Researcher: The target is an HTH hxlR-type domain-containing protein: MRKENSTNTINKKIINNICSTAHTLSVIGGRWKPSILWLLLDNKLRYNELRKAIPGISERVLVLQLRELENDQLVKRVIFPEVPPRVEYELTPLGRSMEVMLQHMTDWGAMHRKHSSKQVKELVTEDKA

The starting binder is an antibody Fv: VH: EVQLQQSGAELVKPGASVKLSCTASGFPIILYNIHWVKQRPEQGLEWIGRINLLIDSTKYDPKFQGKATITADTSSNTAYLQLSSLTSEDTAVYYCARFRVPYYWGQGTTLTVSS VL: DIVLTQSQKFMSTSVGDRVSVTCKASQNIEDELAWYQQKPGQSPKALIYSATNRHSGVPDRFTGSGSGTDFTLTISNVQSEDLAEYFCQQSEDEPTTFGGGTKLEIK

Predicted complex (target, then binder):
Amino acid sequence: MRKENSTNTINKKIINNICSTAHTLSVIGGRWKPSILWLLLDNKLRYNELRKAIPGISERVLVLQLRELENDQLVKRVIFPEVPPRVEYELTPLGRSMEVMLQHMTDWGAMHRKHSSKQVKELVTEDKA
Amino acid sequence: EVQLQQSGAELVKPGASVKLSCTASGFPIILYNIHWVKQRPEQGLEWIGRINLLIDSTKYDPKFQGKATITADTSSNTAYLQLSSLTSEDTAVYYCARFRVPYYWGQGTTLTVSS
Amino acid sequence: DIVLTQSQKFMSTSVGDRVSVTCKASQNIEDELAWYQQKPGQSPKALIYSATNRHSGVPDRFTGSGSGTDFTLTISNVQSEDLAEYFCQQSEDEPTTFGGGTKLEIK
Repeated sequence: MRKENSTNTINKKIINNICSTAHTLSVIGGRWKPSILWLLLDNKLRYNELRKAIPGISERVLVLQLRELENDQLVKRVIFPEVPPRVEYELTPLGRSMEVMLQHMTDWGAMHRKHSSKQVKELVTEDKA
Repeated sequence: EVQLQQSGAELVKPGASVKLSCTASGFPIILYNIHWVKQRPEQGLEWIGRINLLIDSTKYDPKFQGKATITADTSSNTAYLQLSSLTSEDTAVYYCARFRVPYYWGQGTTLTVSS
Repeated sequence: DIVLTQSQKFMSTSVGDRVSVTCKASQNIEDELAWYQQKPGQSPKALIYSATNRHSGVPDRFTGSGSGTDFTLTISNVQSEDLAEYFCQQSEDEPTTFGGGTKLEIK
């Protein structure tokens, strides 16, 4: 543990108290996680359904993103005992609690895309840089 | 304001087909599932199916497979429900709905199948 | 299919009373339950999503509770305009299903 009175420790306390939005972005930020979460709000999806719905994501990146979302307890992987086993992804109750926030982000992003001059459609594969 | 505006009442003969419409305002249907629900007084509410344009998927309750076809047109922001081979069992009020917060239902379309 | 059972088809109450409408799911649906109010000749109006969360504009006398298989919509301080049918909907699995409804009459 760091010394209680270090300047760095005091600054961290101040930032943590002010920057809950920054914490949220540390959990769900980036190019891919918001899109994955959005798609799972409406559906339980297989891996390939997610991959096809997110243009430009590689298999390796999608696997890593899903693992991180599982580790953050926002997504769970459900295995159905079929032969061969069927695997689906869905939101946990914690993940679903983000519904209203994700809707606001999506609605604002759609509005901003309209505001941007004409390049938004050509950049559909770069939706969260 | 968010609205789901449905097409008007229909009176059709057995054996015909009908296509009901549901136009969304206040949100783009490419981002939100549109669901269709049938309501009869004695039978309650029955989910017909939904369309998800982000994953290009439609899904139906098995009871409506072959009876119902759900489509959408993003340029007019309109979802459609086509019902084929109509019988008196298809007489009902049909709703479109969004089941994402806030939830919205259209005003309903009354379909009457009568000879 | 997940079956939702609303055991009371009719309930009668008076203005100012507290009533509880119940909904029992045939399997665990976590918190994926919505409550609706439907008045005669109107489309359903959403009251509660995710078992406990009130939709914007819904009076605070409407309270959702429960999780898993047993859910309750409680209406405190019942008003004359609360005359309606109330039903639950689960969204845990497709097909989404609805309860049979509970008609609330107000004396």

Where do they meet?

Modeller: The site includes the target's stretch from Trp38 to Leu45, a helical face from Pro93 to Asp107, and strand residues Lys76 and Glu90. Binder residues carry HC for heavy chain or LC for light chain, and unprefixed residues are the target's. Numbering is sequential along each chain, not by an antibody scheme. All structures here are computed, and the binding effects are predicted from them, not measured.

Researcher: The first trial makes HC L31A and HC Y32L. HC Leu31 has a backbone hydrogen bond to Trp38, while HC Tyr32 rests against Trp38 and Gln103 and hydrogen-bonds to Asp107. What happens?

Modeller: The variant ranks far lower than the start, which remains the incumbent, meaning the best design so far. It has no reliable placement on the target. Losing the tyrosine's ring and hydroxyl is a plausible cause, but the changes are not separated.

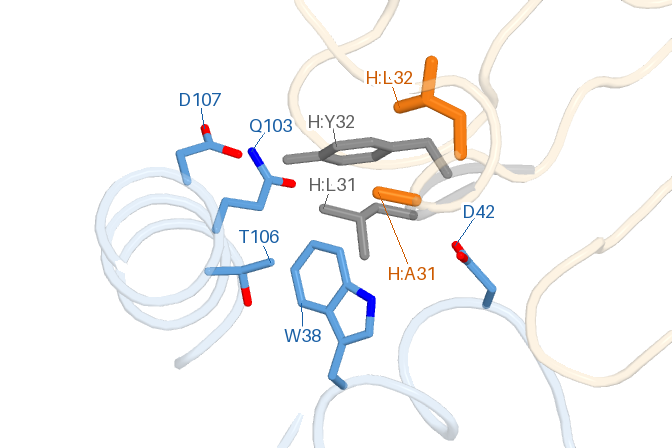
HC Y32L and HC L31A are overlaid on the earlier pose near Trp38, Gln103 and Asp107, with old side chains gray, new ones orange and target residues blue. Each close-up shows one of several predicted models, with close polar atoms joined by dashes; some don't hold up in repeat predictions, and the text doesn't count them.

Researcher: What about HC N33H with LC E32Y? HC Asn33 lies against Asp42, and LC Glu32 forms a salt bridge with Arg96.

Modeller: The modelled interaction gets much weaker, and the new contacts are uncertain. Tyrosine cannot keep that salt bridge, and histidine may be too bulky beside Asp42.

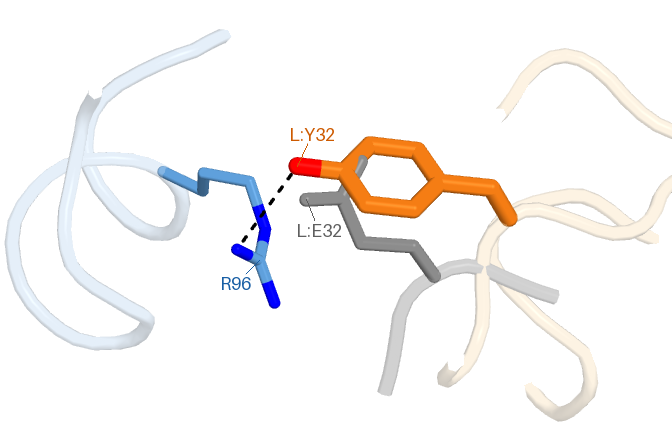
LC E32Y is shown with target Arg96.

Researcher: HC N33G also alters the neighbour of Asp42, this time with HC R50W, where the arginine only grazes Asn43.

Modeller: That pair ranks lower, with no dependable pose to explain it. Glycine may loosen the loop, or tryptophan may crowd the space near Asn43.

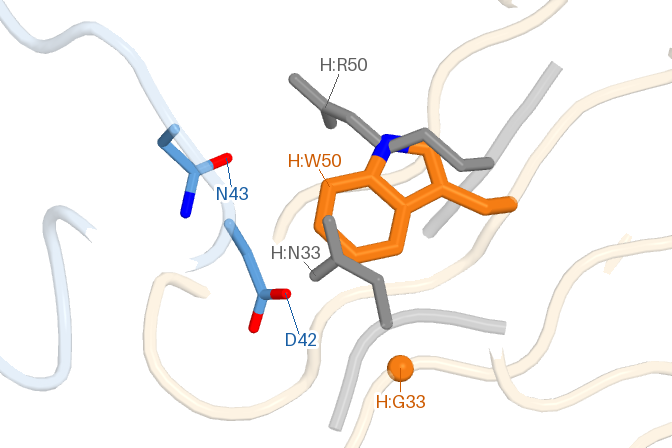
HC R50W and HC N33G appear with target Asp42 and Asn43.

Researcher: And HC N33D with HC I55H? The old residues touch Asp42 and Leu45, respectively.

Modeller: This is expected to be a far weaker binder. Its geometry is unresolved, but an acid beside Asp42 could be repelled, and histidine is probably a poorer partner for hydrophobic Leu45.

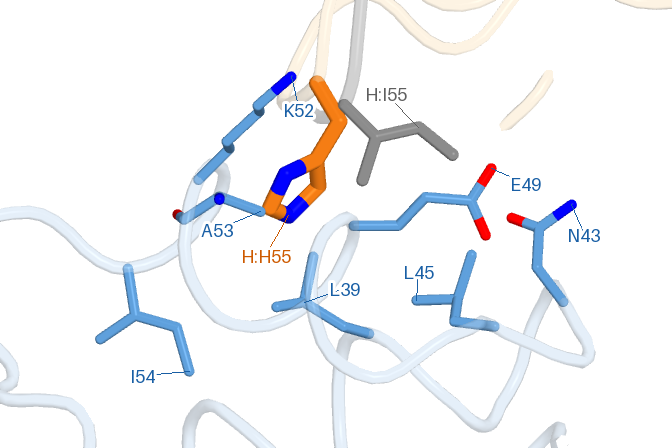
HC I55H is overlaid on the earlier pose near target Leu39, Asn43 and Leu45.

Researcher: Next, HC N33D comes with LC E92D. LC Glu92 has a backbone hydrogen bond and a salt bridge to Lys44, and sits near the like-charged Glu90.

Modeller: It ranks far lower and cannot be placed with confidence. The shorter acid at LC 92 might reach Lys44 less well while still opposing Glu90, though HC Asp33 alone could account for the loss.

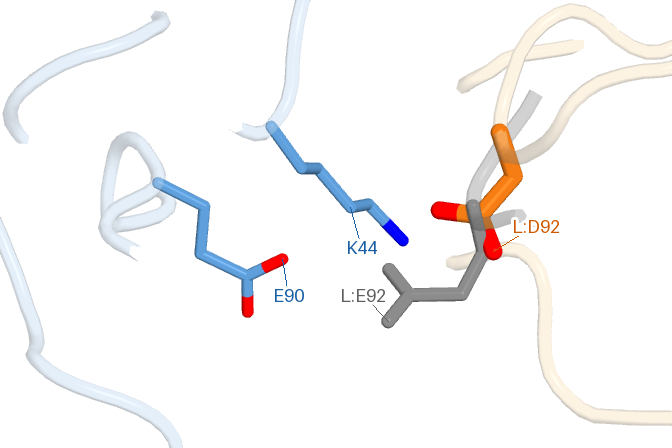
LC E92D is shown with target Lys44 and Glu90.

Researcher: What if HC N33D accompanies HC Y32N, altering the residues that meet Asp42 and the Trp38, Gln103 and Asp107 patch?

Modeller: The modelled interaction again gets far weaker, without a trustworthy pose. Asparagine lacks the tyrosine's broad surface. HC Asp33 has now fared badly with different partners, which suggests repulsion from Asp42 without isolating it.

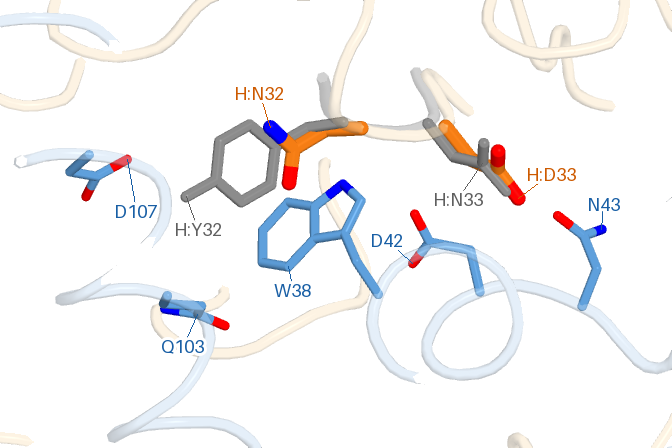
HC Y32N and HC N33D are overlaid on the earlier pose near target Trp38, Asp42, Gln103 and Asp107.

Researcher: Now take HC V101S and LC E92R. HC Val101 leans on Glu99 and has backbone hydrogen bonds to Glu99 and Gln103. LC Glu92 pairs with Lys44, close to Glu90.

Modeller: This ranks higher, and both changes enter the incumbent. LC Arg92 keeps the backbone bond to Lys44 and forms a salt bridge with Glu90, although positive Lys44, Lys76 and Arg96 are near. HC Ser101 retains the Glu99 contacts. Elsewhere, HC Leu31 settles against Trp38 and HC Ile55 against Asn43. Relieving repulsion with Glu90 may explain the gain, but the serine could contribute too.

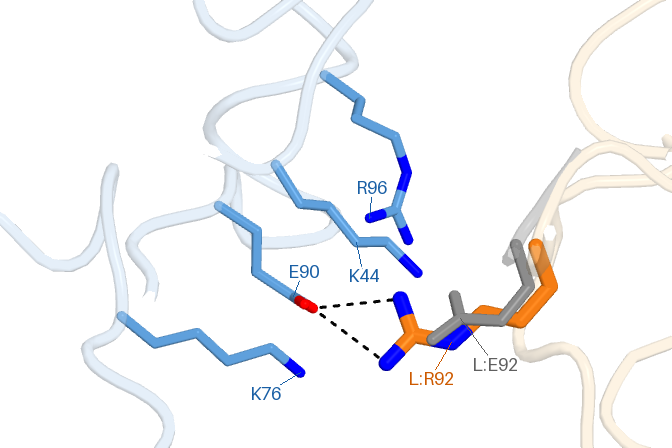
LC E92R appears among target Lys44, Lys76, Glu90 and Arg96.

Researcher: From there, how do HC Y32H and HC S101R fare? HC Tyr32 now touches Trp38 and hydrogen-bonds to Gln103, and HC Ser101 meets Glu99.

Modeller: The rank is about level, so the incumbent stays. HC His32 keeps only the Trp38 contact. HC Arg101 reaches across Trp38, Leu41, Glu99 and Gln103 and pairs with Asp42, but HC Arg100 loses Leu41 and its salt bridges to Asp42 and Glu99. The new arginine seems largely to take over its neighbour's job.

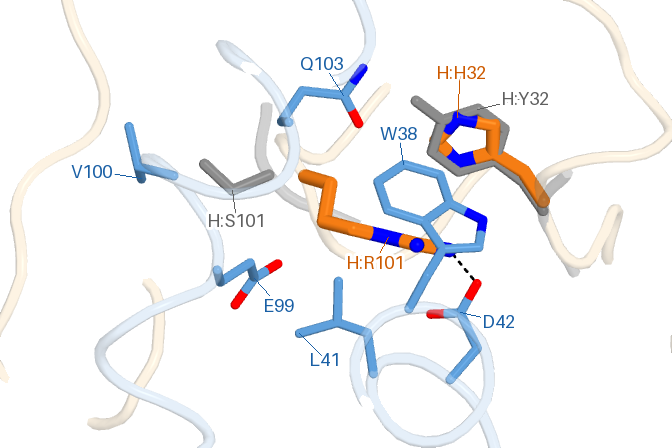
HC S101R and HC Y32H are shown with target Trp38, Leu41, Asp42, Glu99 and Gln103.

Researcher: What of HC I55L with LC R92Y? HC Ile55 lies against Asn43 and Leu45, and LC Arg92 bonds to Lys44 and Glu90.

Modeller: The modelled interaction is essentially unchanged, and neither change is kept. Leucine touches the same residues, while tyrosine preserves the backbone bond to Lys44. HC Asn33 trades Asp42 for a hydrogen bond to Asn43, and HC Arg100 gains Trp38 but loses its Glu99 salt bridge. A neutral residue at LC 92 sheds both attraction and repulsion, which may roughly cancel.

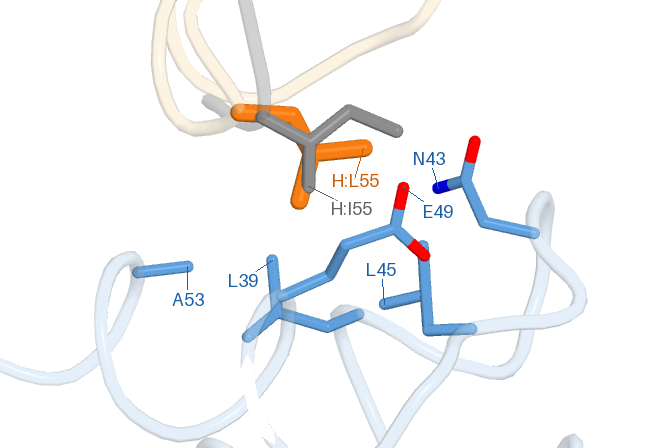
HC I55L appears with target Leu39, Asn43 and Leu45.

Researcher: Then HC Y32L is paired with LC R92E, replacing the ring against Trp38 and Gln103 and the arginine that pairs with Glu90.

Modeller: The variant ranks far lower, and its placement is uncertain. It restores the acid near Glu90 and repeats the leucine of the first trial, so either or both could be responsible.

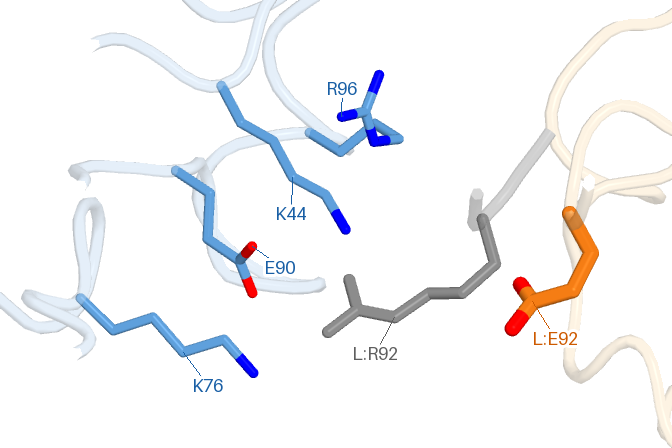
LC R92E is shown among target Lys44, Lys76, Glu90 and Arg96.

Researcher: How about HC N33S and LC E32Q? HC Asn33 touches Asp42 and hydrogen-bonds to its backbone, while LC Glu32 has its salt bridge to Arg96.

Modeller: This is expected to be a stronger binder, and it becomes the incumbent. HC Ser33 hydrogen-bonds to Asp42 through both backbone and side chain. LC Gln32 stays against Arg96 with a hydrogen bond, and LC Glu94 gains one to Asn43. A small hydroxyl donor plausibly suits Asp42, and glutamine may suffice because LC Glu30 and LC Asp31 also engage Arg96. Neither change can take the credit alone.

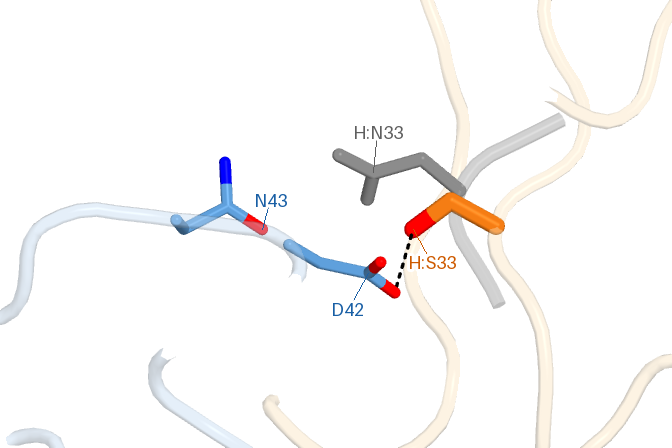
HC N33S appears with target Asp42 and Asn43.

Researcher: LC H55A and LC T96Y replace residues with no consistent target contact. What follows?

Modeller: The rank hardly moves, and the incumbent stands. LC Ala55 makes no lasting contact and LC Tyr96 only brushes Asp42, probably too lightly to matter.

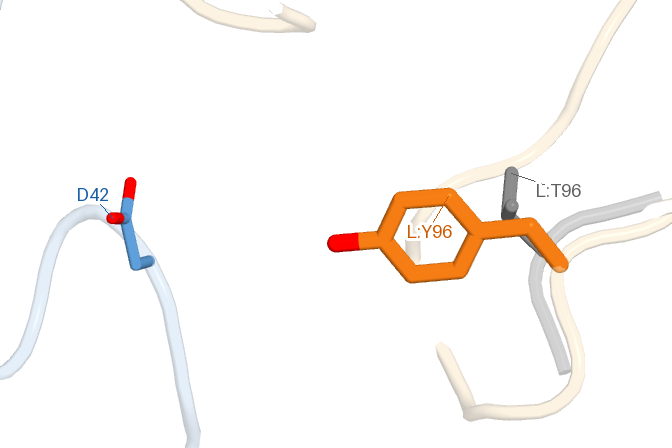
LC T96Y is shown with target Asp42.

Researcher: And LC T96Y with HC I30F? HC Ile30 also lacks a regular partner on the target.

Modeller: Predicted binding is about the same, so neither is carried forward. HC Phe30 finds no stable contact, LC Tyr96 again skims Asp42, and HC Arg100 loses some close contact with Asp42. The added rings apparently bury little useful surface.

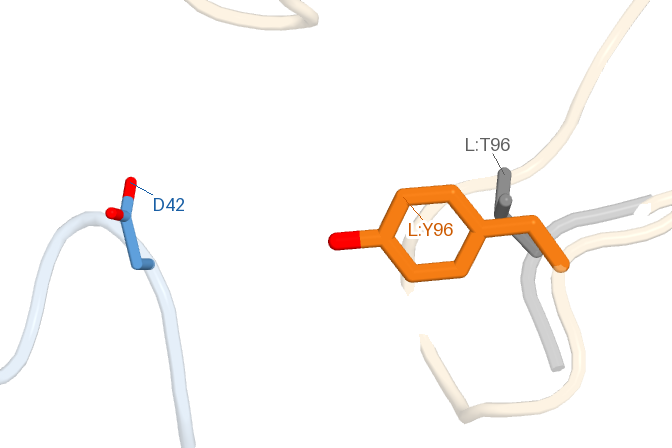
LC T96Y appears beside target Asp42 in this variant.

Researcher: What about HC L54I and LC E94P? HC Leu54 rests on Leu39, and LC Glu94 hydrogen-bonds to Asn43.

Modeller: The modelled interaction gets weaker. HC Ile54 still meets Leu39, but LC Pro94 no longer engages the target, and HC Asn52 also loses its hydrogen bond to Asn43. Depriving Asn43 of these partners is the likely cost, though isoleucine's different branching may play a part.

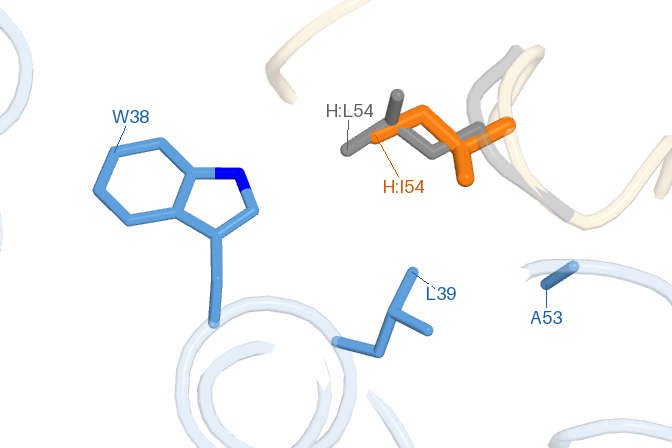
HC L54I is shown with target Trp38, Leu39 and Ala53.

Researcher: Consider HC I55W with HC R100Y. HC Ile55 touches Asn43 and Leu45, while HC Arg100 lies against Leu41 and forms a salt bridge with Asp42.

Modeller: It ranks far lower, with no credible pose from which to read contacts. Tyrosine removes the charge that complements Asp42, and tryptophan may be too large where isoleucine and leucine fit.

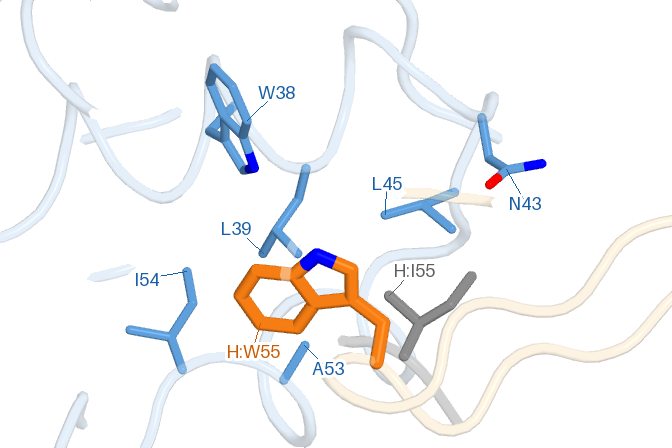
HC I55W is overlaid on the earlier pose near target Leu39, Asn43 and Leu45.

Researcher: Which design is best overall?

Modeller: The incumbent carrying HC N33S, HC V101S, LC E32Q and LC E92R. It ranks far higher than the start, and its interface is predicted with moderate confidence.

Its sequence is: VH: EVQLQQSGAELVKPGASVKLSCTASGFPIILYSIHWVKQRPEQGLEWIGRINLLIDSTKYDPKFQGKATITADTSSNTAYLQLSSLTSEDTAVYYCARFRSPYYWGQGTTLTVSS VL: DIVLTQSQKFMSTSVGDRVSVTCKASQNIEDQLAWYQQKPGQSPKALIYSATNRHSGVPDRFTGSGSGTDFTLTISNVQSEDLAEYFCQQSRDEPTTFGGGTKLEIK

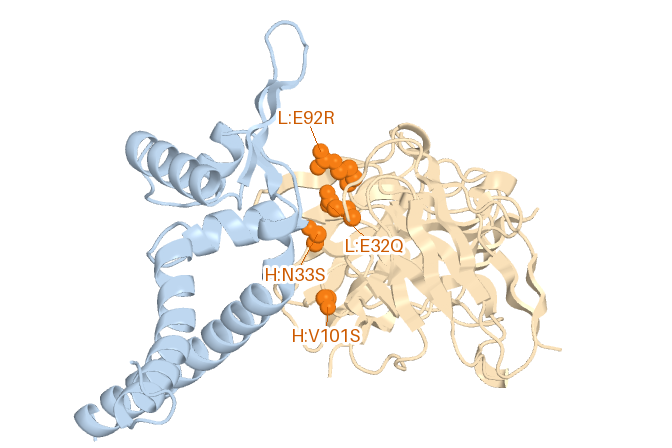
The final complex has the target in pale blue and the binder in pale orange, with side chains that differ from the start as orange spheres.

Researcher: What does this target want from a binder?

Modeller: The changes come in pairs, so preferences at single positions are inferences. Around Asp42, the predictions favor a small hydrogen-bond donor at HC 33 and a positive arginine at HC 100. Asn43 takes hydrogen bonds from HC Asn52 and LC Glu94. Trp38 suits an aromatic ring at HC 32, while Leu39 and Leu45 suit medium aliphatic side chains at HC 54 and HC 55. HC 31 and HC 101 contribute backbone hydrogen bonds, and serine is enough at the latter.

On the light chain, the favored design meets Lys76 and Arg96 with LC Glu30, supports Arg96 further with LC Asp31 and neutral LC Gln32, and pairs Lys44 with LC Asp93. Near Glu90, arginine or tyrosine at LC 92 appears preferable to an acid.

The predictions argue against acids at HC 33 or LC 92, histidine or glycine at HC 33, and rings at HC 55 or LC 32. They also discourage losing the ring at HC 32, the charge at HC 100 or the hydrogen bonds to Asn43.